# Reading an interface: a minibinder for a PEP-utilizing domain protein

The target was a phosphoenolpyruvate-utilizing N-terminal domain-containing protein from Gammaproteobacteria, possibly just one domain of it.

Target sequence: SAASNVFKRQVQAKSTLTVEEEQDRLRQAIDFTLLDLMTLTAKAEASGLDDMAAIFSGHHTLLDDPELLAAASELLQHEHCTAEYAWQQVLKEPSQQYQ

Starting binder, 84 residues: LEEIIKSAKGPNRGLIIKYARRLQKAANSLLILMVIRAPTNQDIAKAEEDDKKDLKAKRKNIEDQMKAYLKEMLELIAIIKALQ

The site was almost entirely helical. It combined hydrophobic target residues, including L37, L40, M52, I55, F56, L63, W87 and L91, with charged ones, including R25, D36, D51 and E84. The binder met it with helices 2 and 3.

All structures and binding outcomes here were computational predictions, not laboratory measurements. Each trial mutated the best design so far, called the incumbent, and was compared with it.

## Trial 1: R21Y+P39L

Both mutations lay in binder helix 2. R21 had no stable contact with the target, while P39 rested against target A29 and E84.

For the R21Y+P39L variant, predicted affinity rose, and it became the incumbent. Y21 only grazed target Y98, whereas L39 kept proline's contacts and added target R25 and A83. Leucine reaches farther than proline and suits a helix better, so it was the likelier contributor, although the mutations were not separated.

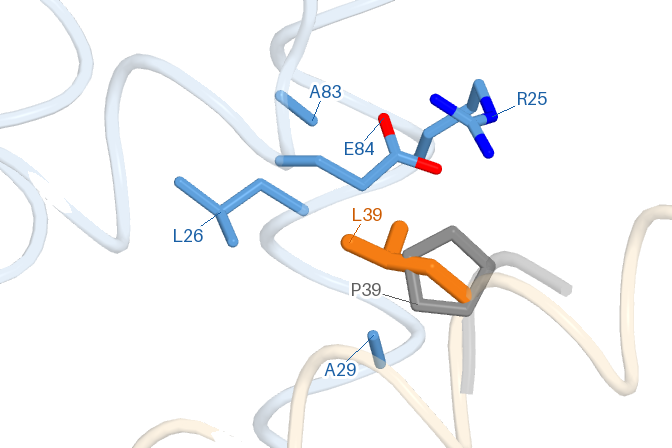
P39L beside target R25, A29, A83 and E84, with the old side chain gray, the new one orange and target residues blue. The close-ups each come from a single predicted structure, whose polar contacts are dashed; the text counts only contacts that most of the models share.

## Trial 2: R13I+D43N

In helix 2, binder R13 made no lasting target contact. D43 formed a salt bridge with target R25 but also sat near the like-charged target E84.

In essence, R13I+D43N left predicted binding where it was, and the incumbent stayed. I13 found no partner, while N43 hydrogen-bonded to both target residues. Losing an attraction and a repulsion together may have been an even trade.

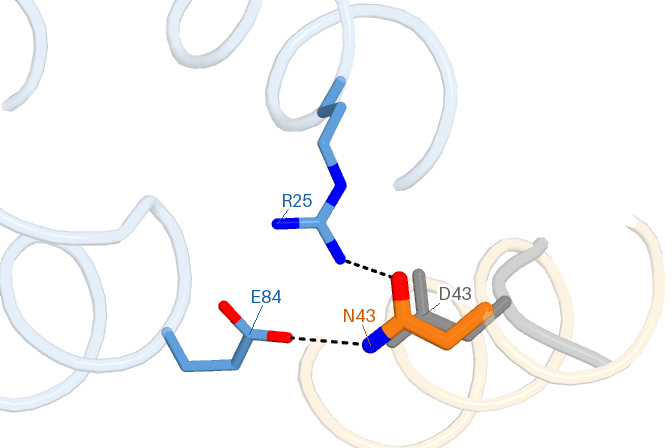
D43N with target R25 and E84.

## Trial 3: Y21L+Q24N

Binder Y21 and Q24, in helix 2, each just brushed target Y98.

Y21L+Q24N registered as probably neutral for predicted affinity and was not kept. Neither new residue held a target contact. Those glancing touches apparently mattered little, which pointed to L39 as the source of the gain in trial 1.

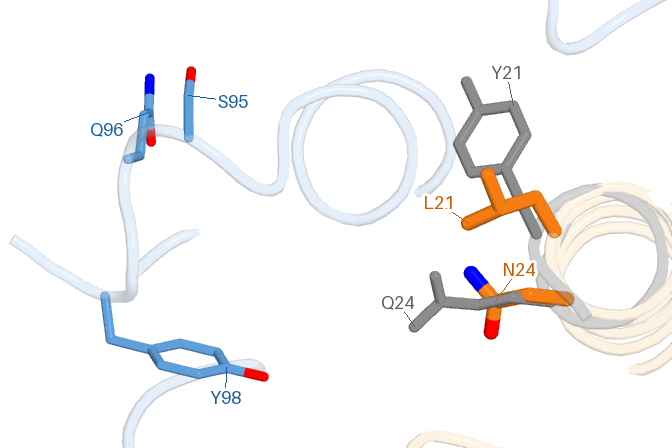
Y21L and Q24N near target S95, Q96 and Y98.

## Trial 4: R22F+A38G

Binder R22 in helix 2 did not engage the target. Farther along, A38 lay against target A29.

The computed effect of R22F+A38G on binding was nil, so the incumbent stood. F22 made no contact, G38 hardly reached target A29, and binder V35 picked up target I30. The alanine methyl group seemed dispensable.

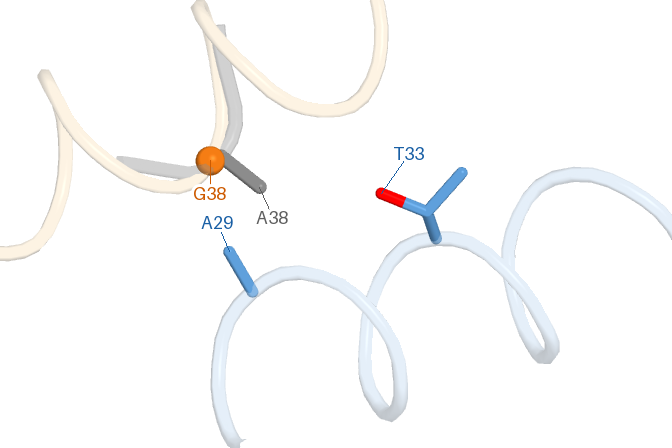
A38G beside target A29 and T33.

## Trial 5: Q24A+I32M

In helix 2, binder Q24 skimmed target Y98. I32 packed against target L91 and made a backbone hydrogen bond with target W87.

The binder bearing Q24A+I32M was predicted to perform like the incumbent and was set aside. A24 lost touch with the target, while M32 kept both interactions and added target Q88. One medium-sized hydrophobic side chain seemed to serve as well as the other.

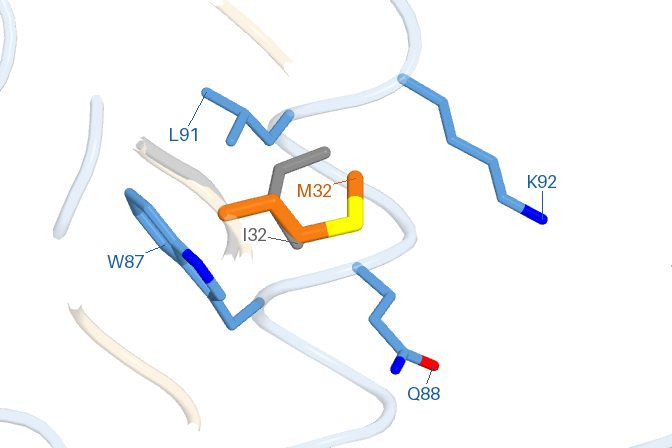
I32M among target W87, Q88, L91 and K92.

## Trial 6: R13Q+I36L

Binder R13 had no target partner, while I36, also in helix 2, leaned on target E84 and Q88.

Once R13Q+I36L was made, the modelled interaction remained as strong as before, and the incumbent was retained. Q13 stayed unengaged, and L36 added target W87 to the existing contacts. Exchanging isomers probably changed the buried surface very little.

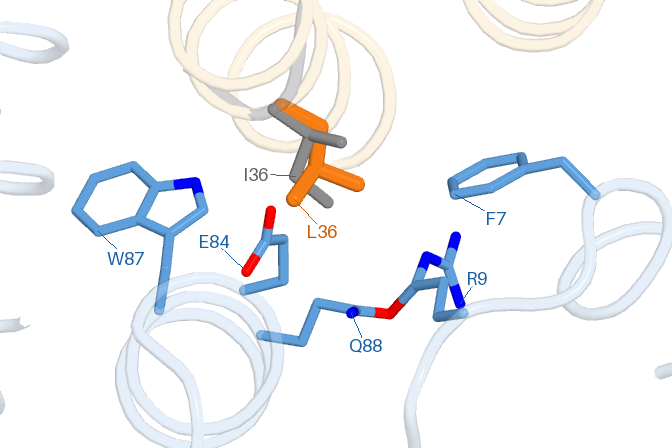
I36L with target E84, W87 and Q88.

## Trial 7: L31S+L74M

Binder L31 in helix 2 packed against target H59. L74 in helix 3 touched target L49 and M52.

For the L31S+L74M variant, predicted affinity fell, and it was dropped. S31 hydrogen-bonded to target H59 and, through the backbone, to W87, a bond that binder I32 lost. M74 kept target M52 but exchanged L49 for D51 and I55. Binder M34 also lost target L40, and binder M73 lost target M52.

Serine's hydrogen bonds plausibly failed to repay the loss of leucine's nonpolar bulk, but the change at 74 could also have been responsible.

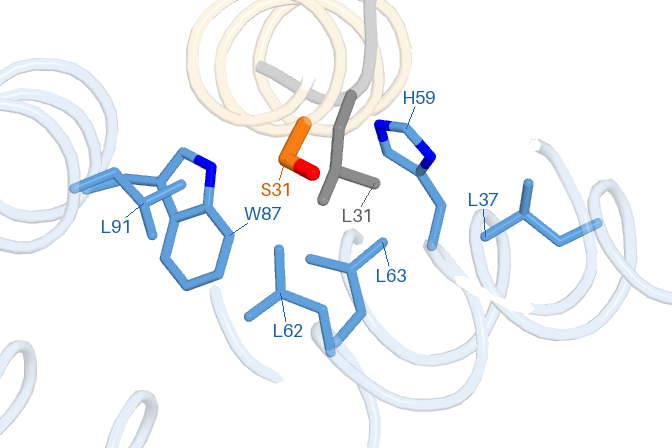
L31S amid target H59, L62, L63, W87 and L91.

## Trial 8: Q24R+E48D

Binder Q24 in helix 2 made its marginal contact with target Y98. E48, in a binder loop, had no stable contact.

Q24R+E48D moved predicted binding essentially nowhere and was not adopted. Neither replacement engaged the target. With asparagine, alanine and arginine all tolerated, position 24 looked peripheral.

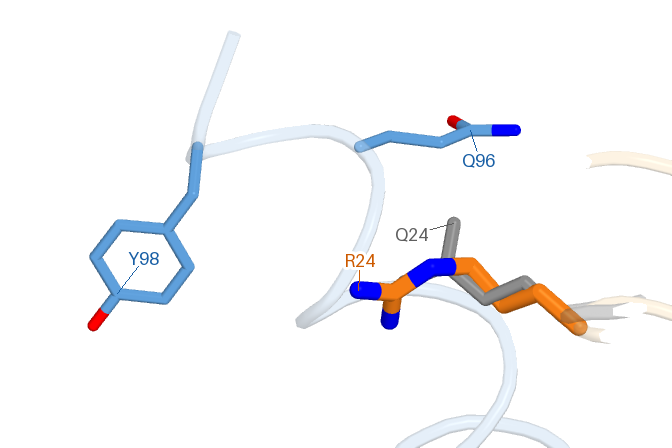
Q24R near target Q96 and Y98.

## Trial 9: A27N+L70Y

Binder A27 in helix 2 made a backbone hydrogen bond with target H59. L70 in helix 3 lay against target F56.

A27N+L70Y came out as a likely draw in predicted affinity, leaving the incumbent in place. N27 hydrogen-bonded to target H59, and Y70 spread across target M52, I55, F56 and H59. However, the binder shifted on the target, with binder L23 losing target I55 and binder M34 losing target L40. Gains in one place may have been paid for in another.

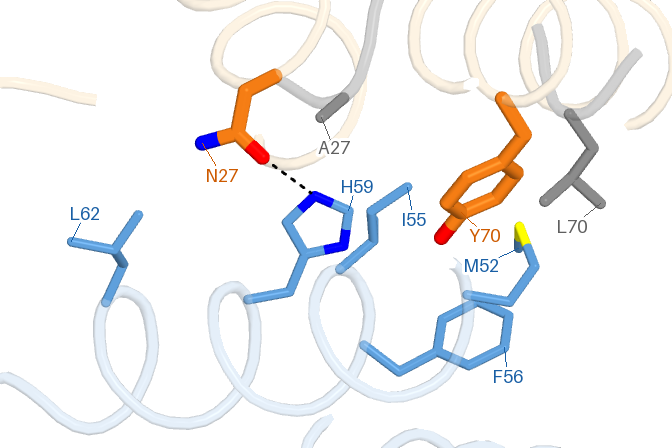
L70Y and A27N with target M52, I55, F56 and H59.

## Trial 10: S7N+I36F

Binder S7 in helix 1 had no steady target contact. I36 in helix 2 touched target E84 and Q88.

The predicted effect of S7N+I36F on binding was neutral, and it was not carried forward. N7 remained unengaged, while F36 met target F7, V11, E84 and W87. Binder V35 lost target L63, and binder L74 lost target L49. The ring apparently fitted, but its reach brought no net benefit.

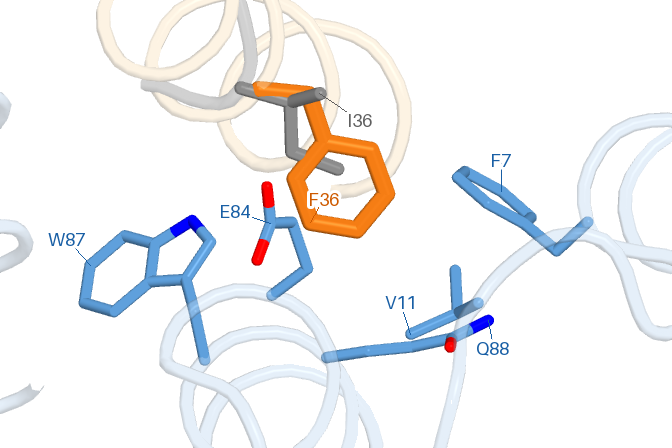
I36F among target F7, V11, E84, W87 and Q88.

## Trial 11: Y21R+L39E

In helix 2, binder Y21 lightly touched target Y98, and L39 sat against target R25, A29, A83 and E84.

The binder bearing Y21R+L39E was predicted to underperform the incumbent and was discarded. R21 had no contact. E39 lost target R25 and A83 and placed a negative charge beside target E84, although binder K58 gained a salt bridge with that residue. Since tyrosine 21 had proved replaceable in trial 3, poorer packing and repulsion at 39 were the likelier causes.

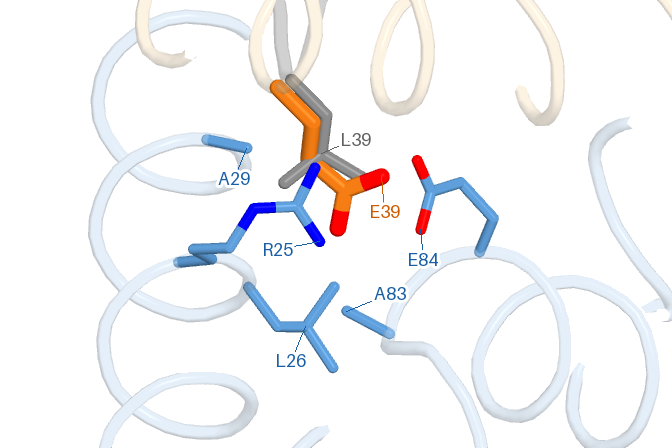
L39E beside target R25, A29, A83 and E84.

## Trial 12: L30F+A38R

Both sites were in helix 2. Binder L30 scarcely reached target F56, and A38 touched target A29.

Once L30F+A38R was made, the predicted interaction strengthened, and this design became the incumbent. F30 packed against target L40 and F56. R38 kept target A29, added F32 and formed a salt bridge with target D36.

The ring plausibly filled a hydrophobic gap, while arginine offered both a long stem for packing and a complementary charge. Either or both could have produced the gain.

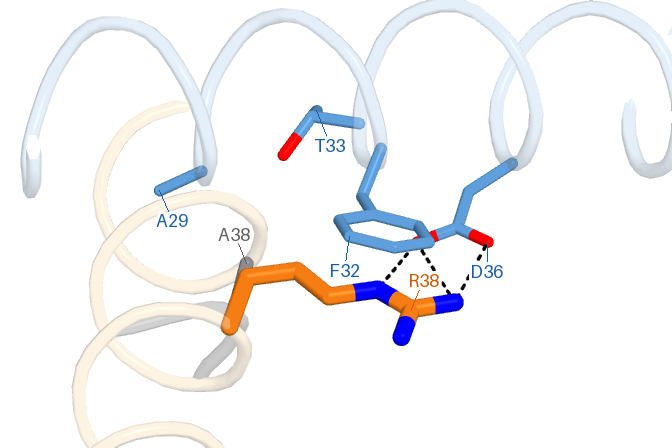
A38R with target A29, F32, T33 and D36.

## Trial 13: A27V+L70Q

Binder A27 in helix 2 had its backbone hydrogen bond with target H59. L70 in helix 3 now touched both target M52 and F56.

For the A27V+L70Q variant, computed affinity fell below that of the incumbent, which stayed. V27 kept the hydrogen bond and packed against target I55 and H59, but binder L23 lost target I55. Q70 kept only target M52. A polar amide probably suited this hydrophobic patch poorly, though crowding by the branched valine could not be excluded.

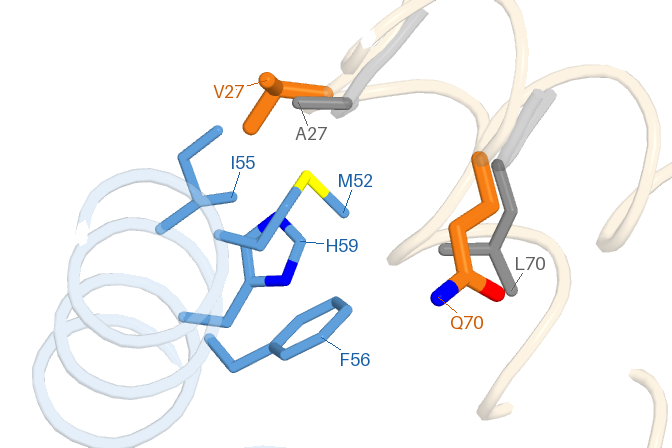
A27V and L70Q beside target M52, I55, F56 and H59.

## Trial 14: D43E+I77T

Binder D43 in helix 2 paired with target R25, close to target E84. I77 in helix 3 covered target D51, M52 and I55.

Overall, D43E+I77T pushed predicted binding neither up nor down, and it was not kept. E43 reproduced both the salt bridge and the like-charge proximity. T77 touched only target D51, so isoleucine's wider packing apparently contributed little.

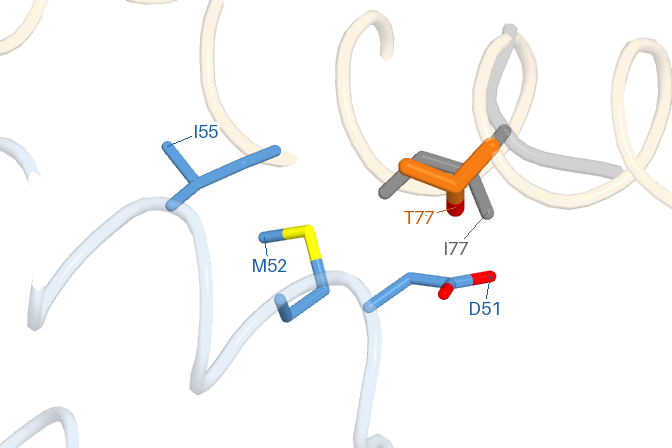
I77T with target D51, M52 and I55.

## Trial 15: E75R+I80L

Binder E75 and I80 both lay in helix 3, without stable target contacts.

E75R+I80L showed no apparent change in predicted affinity, and the incumbent held. Neither new residue reached the target, which probably explained why even a charge reversal went unnoticed.

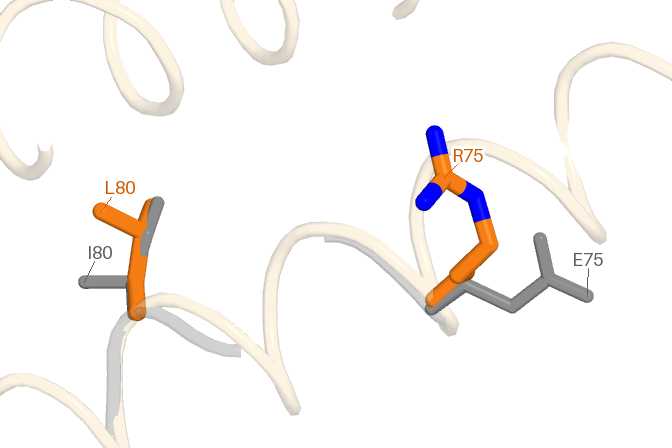
E75R and I80L, with no target residue near enough to draw.

## Trial 16: Q42N+L70F

Binder Q42 in helix 2 packed against target R25 and hydrogen-bonded to its backbone and to target Q28. L70 in helix 3 lay on target M52 and F56.

The modelled effect of Q42N+L70F on binding was negligible, so neither mutation was retained. The shorter N42 kept only target Q28, while F70 matched leucine's contacts. Position 70 seemed to accept aliphatic and aromatic bulk alike.

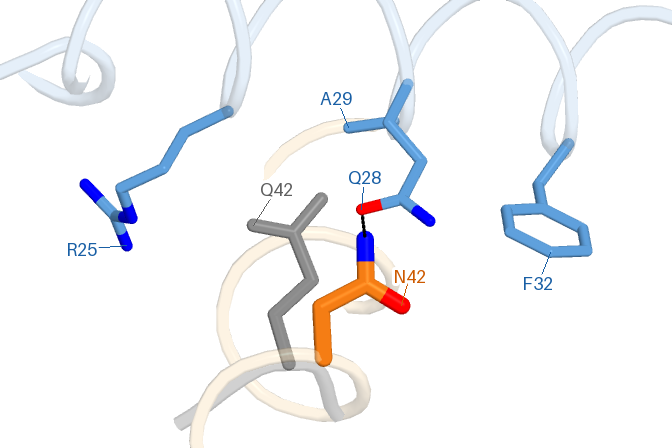
Q42N near target R25, Q28, A29 and F32.

## The final design

The best design was the incumbent from trial 12, carrying R21Y+L30F+A38R+P39L. It was predicted to bind far better than the starting design, with a confidently modelled interface.

Final sequence: LEEIIKSAKGPNRGLIIKYAYRLQKAANSFLILMVIRRLTNQDIAKAEEDDKKDLKAKRKNIEDQMKAYLKEMLELIAIIKALQ

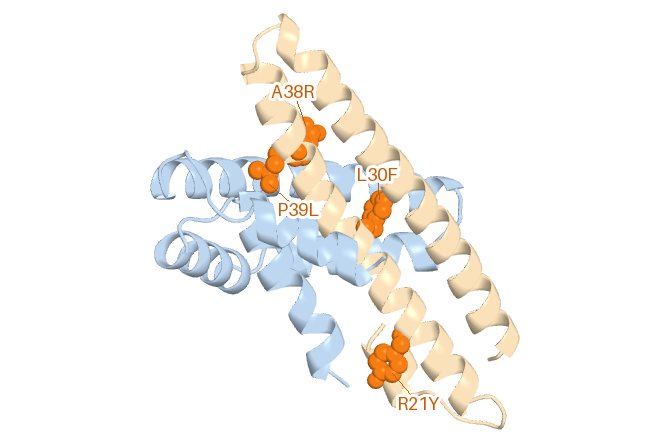
The whole final complex, with the target pale blue, the binder pale orange and side chains that differ from the start as orange spheres.

## What this target wants

The predictions favored a hydrophobic face on binder helix 2: phenylalanine at 30 against target L40 and F56, leucine at 31 against target H59, and leucine at 39 against target A29 and A83. Binder M34 and V35, never varied, packed around target T33. Position 32 accepted isoleucine or methionine, and 36 accepted isoleucine, leucine or phenylalanine.

On helix 3, binder positions 70, 73 and 74 covered the patch around target M52. Leucine, phenylalanine and tyrosine all served at 70.

Charged and polar groups bordered this packing. The best model paired binder R37 and R38 with target D36, and binder K81 with target D51. Binder position 43, facing target R25, tolerated aspartate, glutamate or asparagine.

The predictions argued against an acid at binder position 39 beside target E84 and, more tentatively, against polar residues at 31 or 70. Each came with a second mutation, so L74M and A27V also deserved caution. Changes away from the interface offered no evident benefit, and extra contacts alone did not guarantee better predicted binding.